# Fitting a nanobody to a LytTR-type domain protein

The surface this nanobody covers consists of an exposed strand and a neighbouring helical face on an HTH LytTR-type domain-containing protein from Oscillatoriales. All structures here are models, and every effect on binding is calculated rather than measured.

Target: MNVKVLSIKPSQEPNSYEVLLSIGEDRQIFKFTTEVNQVGGRQLQTTQGERRFSDLFRFNQRVAMNVSKLVVKLHNKEAVELPADVGNFVTPEEAISQLKPIASSVQ

Starting nanobody: EVQLVESGGGTVQPGGSLRLSCEVSGTLFTITAMGWDRQAPGKQRELVATIDSNGKIDYADSVKGRFAISRDKDKNTVYLEMNNLKPEDTAVYYCDVSEFYPSSLTLIISWGQGTQVTVSS

Numbering runs sequentially along each chain, not by an antibody scheme, and edits always refer to the binder.

In the starting model, the binder's CDR3 lies along the target strand: Leu107, Ile109 and framework Trp111 pair their backbones with target Thr47, Gln45 and Gln43, respectively. Binder Thr32 (CDR1) and Phe100, Pro102, Leu105, Leu107 and Ile109 (CDR3) rest against the helical face. This design is the first running best.

## 1. Phe100→Val and Ser110→Thr

This variant comes out behind in the prediction. Phe100 spans target Gln61, Ala64 and Met65, whereas valine reaches only Met65. Thr110 gains packing on target Arg42, but binder Glu1 loses its salt bridge to that residue, and Pro102 leaves target Gln61. Thinner coverage of the helix may contribute.

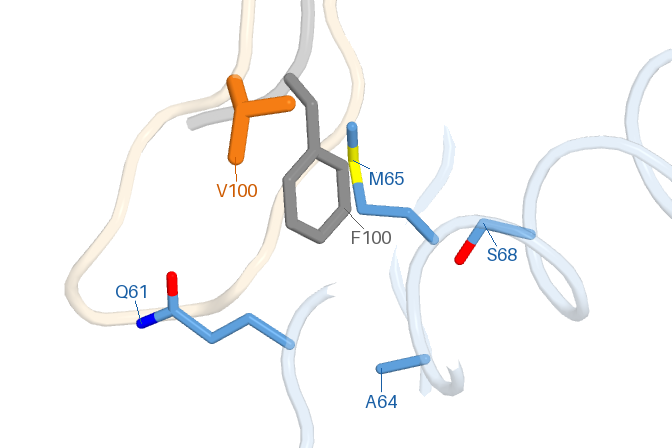
Phe100→Val beside target Gln61, Ala64 and Met65, with the old side chain gray, the new one orange and target residues blue. In every panel, a dashed line is a polar contact in that particular model; a bond that most other predictions lack is treated as absent in the text.

## 2. Pro102→Leu and Leu105→Tyr

The calculation disfavors this pair. Leu102 touches target Gln61 as proline does. Tyr105 keeps leucine's contacts with target Ser54, Phe57, Gln61 and Ala64 and adds hydrogen bonds to the backbone of Phe57 and Arg58. Binder Phe100 loses Gln61, however, so the larger residues may crowd the loop.

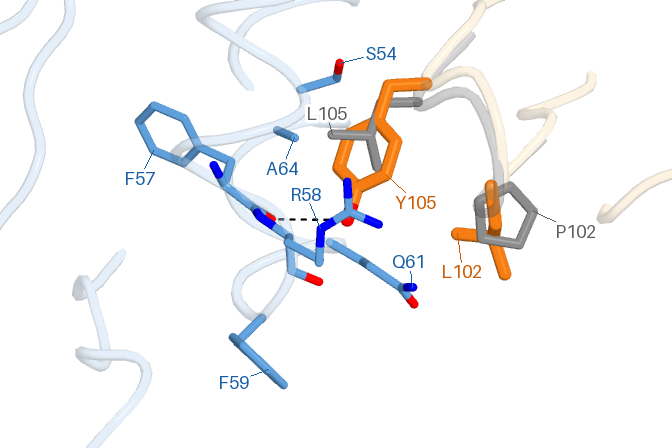
Leu105→Tyr and Pro102→Leu near target Ser54, Phe57, Arg58 and Gln61.

## 3. Ser104→Leu and Leu107→Arg

These edits come out far behind, with no reliable docked model. In the running best, Ser104 only grazes the target, while Leu107 nestles against target Ser68, Lys69 and Val72. Putting a positive charge in that spot, beside a lysine, is the likelier problem.

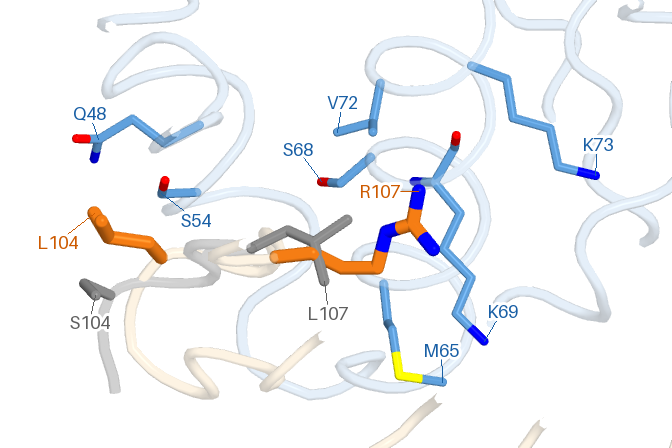
Leu107→Arg and Ser104→Leu, overlaid on the earlier pose, near target Ser54, Ser68, Lys69 and Val72.

## 4. Thr32→Tyr and Ile109→Val

The prediction is about level with the running best, which stays. Tyr32 extends threonine's contact with target Met65 to Lys69. Val109 keeps the backbone bond to target Gln45 but no longer reaches Val72. The gain and loss may cancel, or both may be minor.

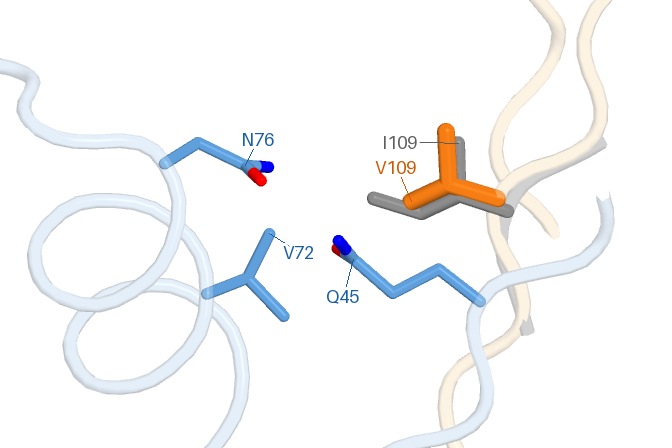
Ile109→Val with target Gln45, Val72 and Asn76.

## 5. Thr32→Gln and Phe100→Gly

The calculation strongly disfavors this variant and cannot place it confidently. Both original side chains lean on target Met65. Glycine removes the aromatic cover and loosens the CDR3 backbone, which plausibly matters more than the polar swap in CDR1.

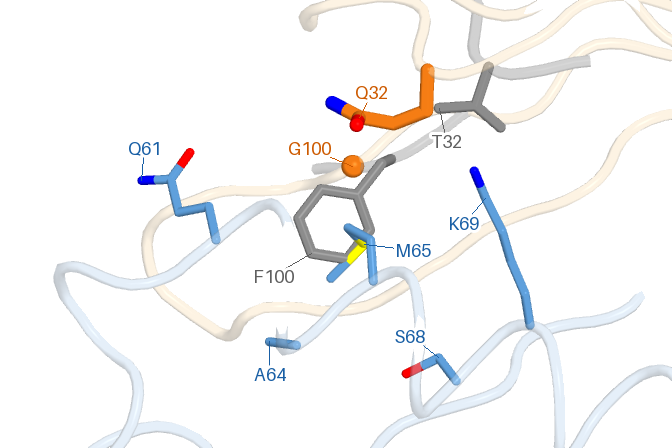
Phe100→Gly and Thr32→Gln facing target Gln61, Ala64, Met65 and Lys69.

## 6. Leu105→Phe and Leu107→Val

Here the design falls far behind in the prediction. Phe105 picks up target Arg58 but abandons Gln61 and Ala64. Val107 stays paired with the strand, yet on the helix it touches only target Ser68. The framework also loses contacts with target Arg42, Gln43 and Glu78, suggesting that the whole binder sits differently.

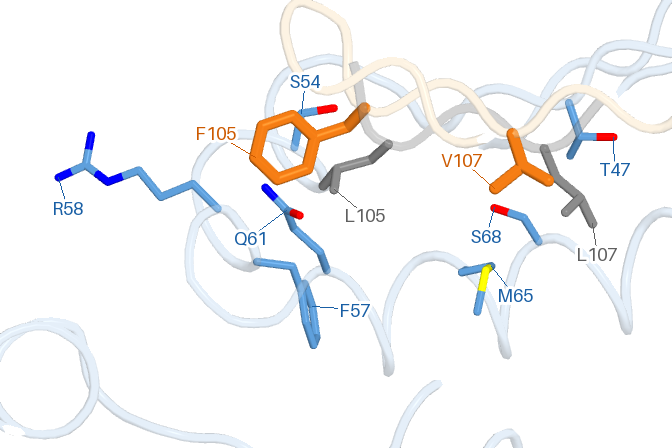
Leu105→Phe and Leu107→Val among target Thr47, Phe57, Arg58 and Ser68.

## 7. Leu105→Phe and Ile109→Tyr

This combination is heavily disfavored by the calculation, and no dependable pose emerges. Aromatic rings replace aliphatic side chains that pack near target Phe57 and Val72. They may be too bulky to fit while CDR3 stays paired with the strand.

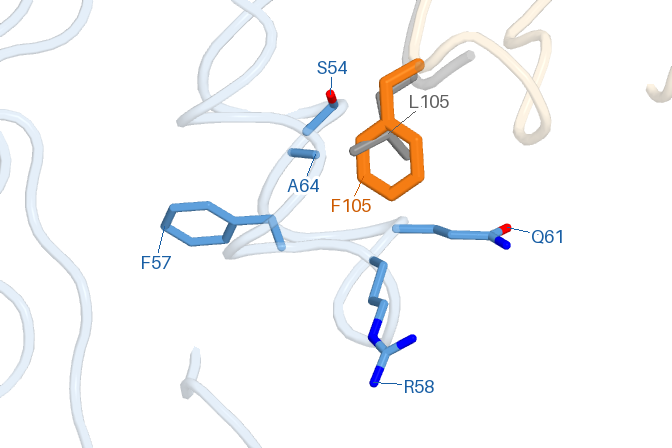
Leu105→Phe near target Ser54, Phe57, Gln61 and Ala64.

## 8. Pro102→Thr and Leu105→His

The running best stays ahead of this variant in the prediction. Thr102 still touches target Gln61. His105 keeps much of leucine's packing and forms hydrogen bonds to target Ser54 and Gln61. Those bonds may not repay the cost of taking a polar ring out of water.

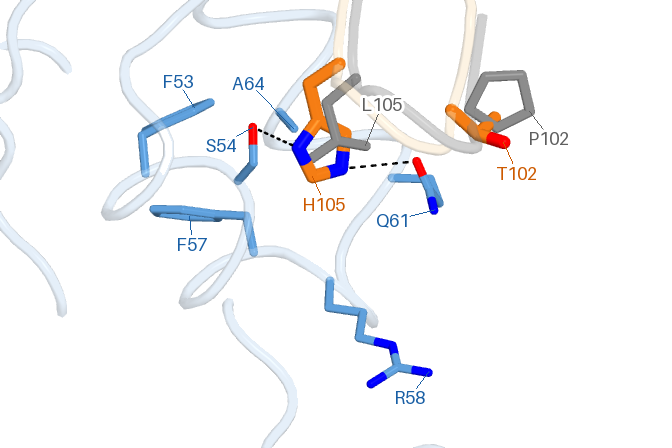
Leu105→His and Pro102→Thr with target Ser54, Phe57, Gln61 and Ala64.

## 9. Leu105→Pro and Ser110→Gly

The calculation puts this pair far behind and leaves its placement uncertain. Proline lacks leucine's reach into the helical face. Ser110 hardly contacts the target, but it lies between strand-pairing residues, where a flexible glycine could weaken the pairing.

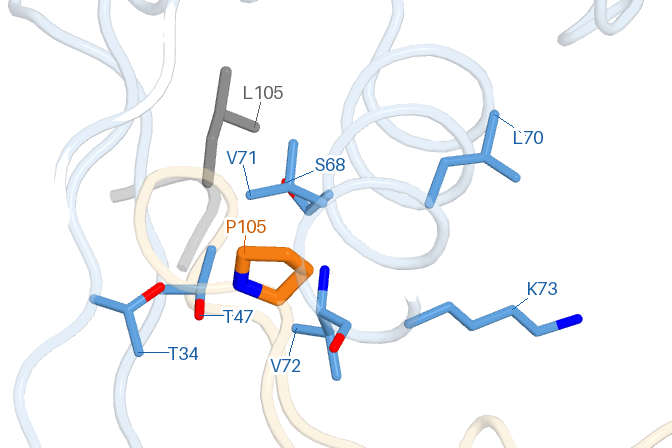
Leu105→Pro, overlaid on the earlier pose, with target Thr47, Ser68, Val71 and Val72.

## 10. Leu105→Gly and Ile109→Leu

This variant is strongly disfavored in the prediction. Gly105 gives up the patch around target Phe57 and merely brushes other residues. Leu109 keeps its backbone bond but loses target Val72, and binder Glu1's salt bridge goes too. Since variant 4 tolerates losing Val72, the emptied site at 105 is the stronger suspect.

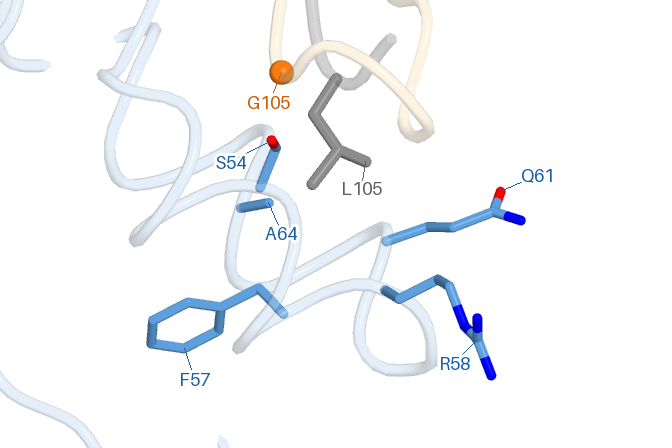
Leu105→Gly opposite target Ser54, Phe57, Gln61 and Ala64.

## 11. Ser104→Asn and Leu105→Pro

These edits come out behind in the prediction. Asn104 turns a glancing contact into a hydrogen bond with target Gln48, while Pro105 holds target Ser54 and Ala64 but misses Phe57 and Gln61. The setback is smaller than in variant 9, so the accompanying edit appears to matter.

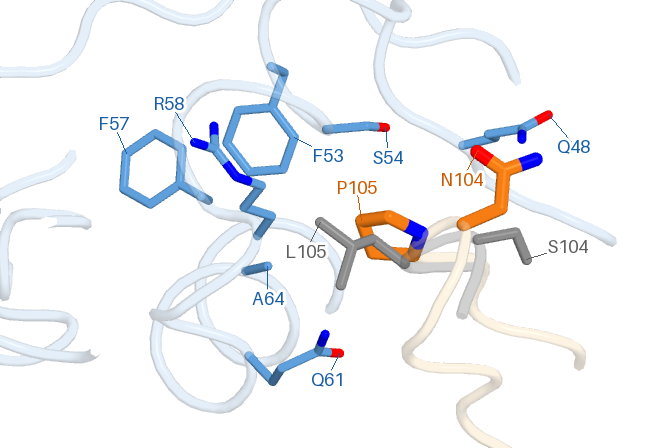
Leu105→Pro and Ser104→Asn near target Gln48, Ser54, Phe57 and Ala64.

## 12. Tyr101→Asn and Ile108→Lys

The calculation favors this variant, and both edits enter the running best. CDR3 position 101 has no stable target contact before or after. Position 108 shifts from target Leu44 to Thr46, and binder Pro102 gains a hydrogen bond from its backbone to target Gln61. The loop may settle better, though neither edit can be credited alone.

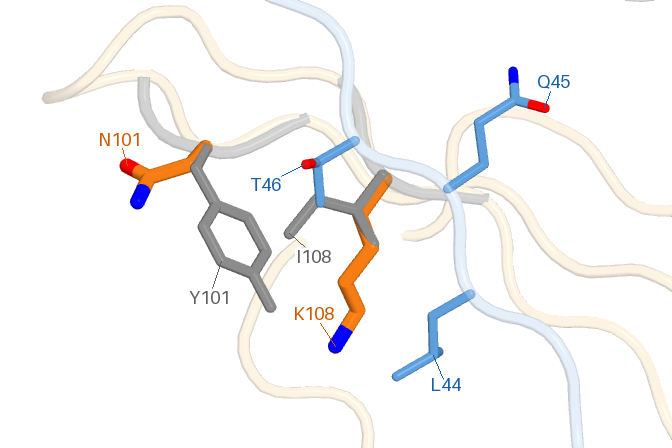
Ile108→Lys and Tyr101→Asn, with target Leu44, Gln45 and Thr46.

## 13. Leu107→Met and Ile109→Met

The calculation barely distinguishes this from the new running best, so neither edit is kept. Met107 reproduces leucine's contacts, as suits a flexible nonpolar chain of similar size. Met109 stays paired with the strand but loses target Val72. Elsewhere, binder Thr32 gains target Lys69 and Lys108 leaves target Thr46.

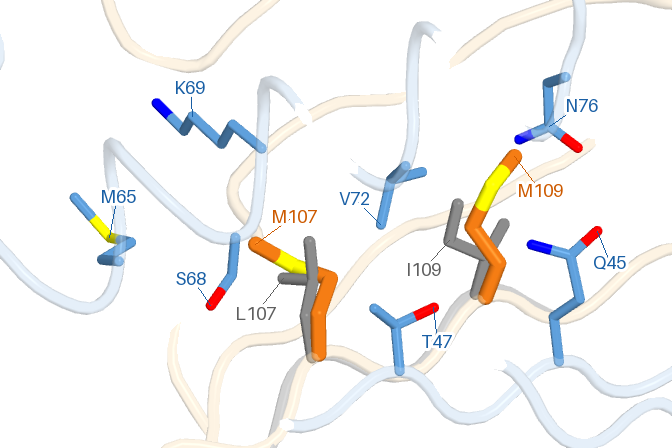
Leu107→Met and Ile109→Met among target Gln45, Thr47, Lys69 and Val72.

## 14. Thr32→Ile and Pro102→Phe

This pair comes out ahead in the prediction and is carried forward. Ile32 adds target Lys69 to its Met65 contact. Phe102 retains the hydrogen bond and packing with target Gln61 and also reaches Met65, although binder Phe100 loses target Ala64. Surrounding the methionine with nonpolar side chains probably accounts for the joint gain.

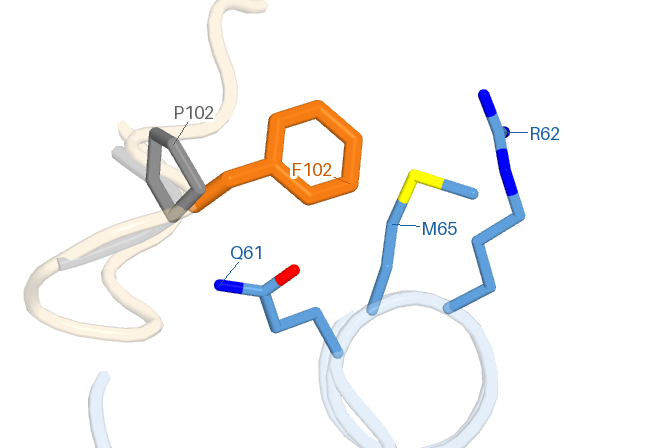
Pro102→Phe against target Gln61, Arg62 and Met65.

## 15. Phe100→Asp and Leu107→Tyr

The variant trails the running best by a wide margin in the prediction. Asp100 lets go of target Met65, a poor partner for a carboxylate. Tyr107 keeps leucine's contacts and adds Met65, but the binder loses packing on target Arg42, Gln48 and Glu78. Either the new charge or the larger ring could be responsible.

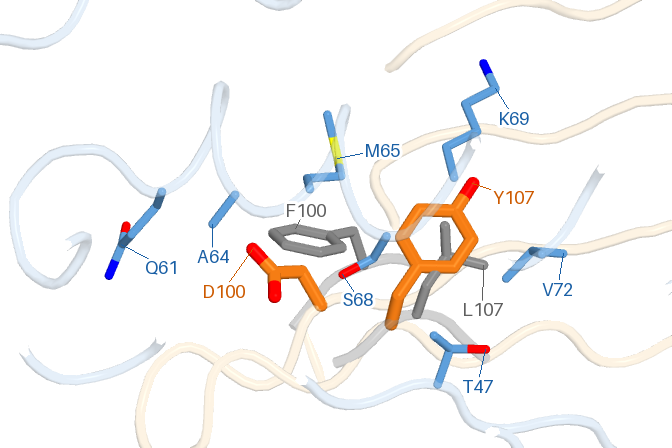
Leu107→Tyr and Phe100→Asp around target Met65, Ser68, Lys69 and Val72.

## 16. Phe102→Tyr and Ile109→Thr

The calculation sharply disfavors these edits. Tyr102 keeps target Gln61 but loses Met65, and Thr109 keeps its backbone bond but loses target Val72. Binder Asp37 also ends up near target Glu78, a like charge. Valine at 109 is tolerated in variant 4, so threonine's polarity is more suspect than its size.

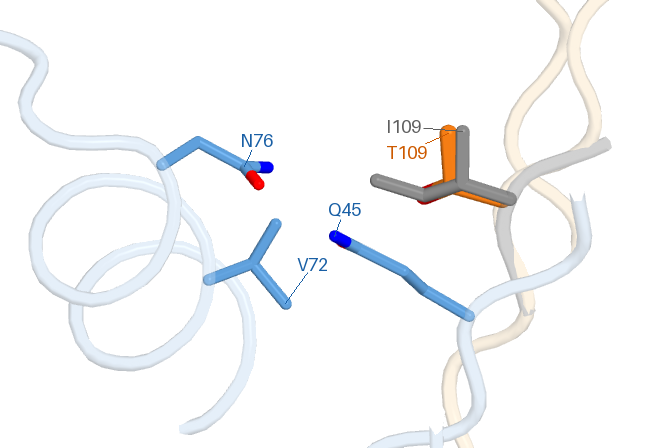
Ile109→Thr beside target Gln45, Val72 and Asn76.

## 17. Leu105→Phe and Leu107→Thr

This design lands far behind in the prediction. Phe105 again trades target Gln61 and Ala64 for Arg58. Thr107 keeps its backbone bond but loses its helix packing, and binder Trp111 no longer pairs with target Gln43. A new backbone hydrogen bond from binder Ser104 to target Gln48 apparently cannot compensate.

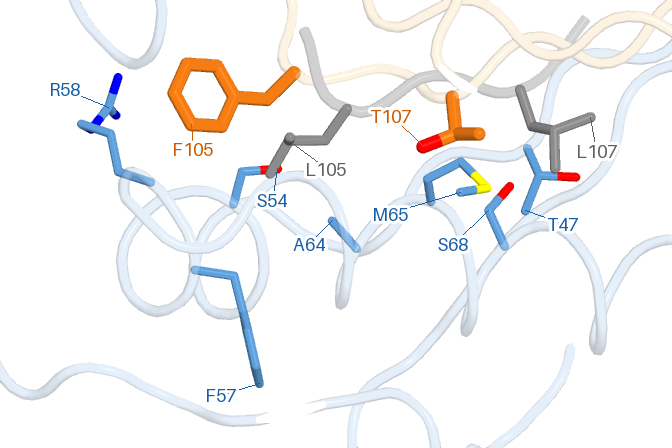
Leu105→Phe and Leu107→Thr with target Thr47, Phe57, Arg58 and Ser68.

## What this target wants from a binder

The overall best is variant 14, carrying Thr32→Ile, Tyr101→Asn, Pro102→Phe and Ile108→Lys. It comes out far ahead of the start in the prediction, with a confidently modelled interface.

Final nanobody: EVQLVESGGGTVQPGGSLRLSCEVSGTLFTIIAMGWDRQAPGKQRELVATIDSNGKIDYADSVKGRFAISRDKDKNTVYLEMNNLKPEDTAVYYCDVSEFNFSSLTLKISWGQGTQVTVSS

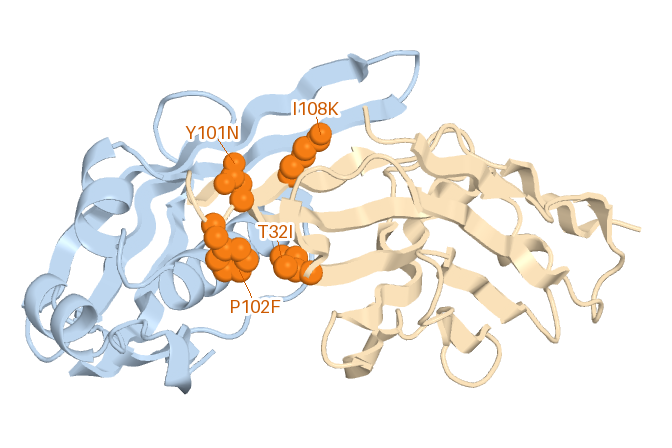
The final complex, with the target pale blue, the binder pale orange and side chains that differ from the start as orange spheres.

The predictions favor a binder that pairs its backbone with the target strand through positions 107, 109 and 111 and presents nonpolar side chains to the helical face. Leucine is preferred at 105, against target Phe57 and Ala64. Position 107 suits leucine or methionine, long enough to reach target Lys69 and Val72. Position 109 appears to accept valine or methionine as well as isoleucine. Around target Met65, the favored set is Ile32, Phe100 and Phe102, while positions 101 and 108 accommodate polar residues.

The calculations argue against shrinking Phe100, putting rings or glycine at 105, and placing short, charged or aromatic residues at 107 or threonine or tyrosine at 109. Because the edits come in pairs, these individual preferences remain inferences. Extra hydrogen bonds do not rescue the variants that give up well-fitted nonpolar side chains.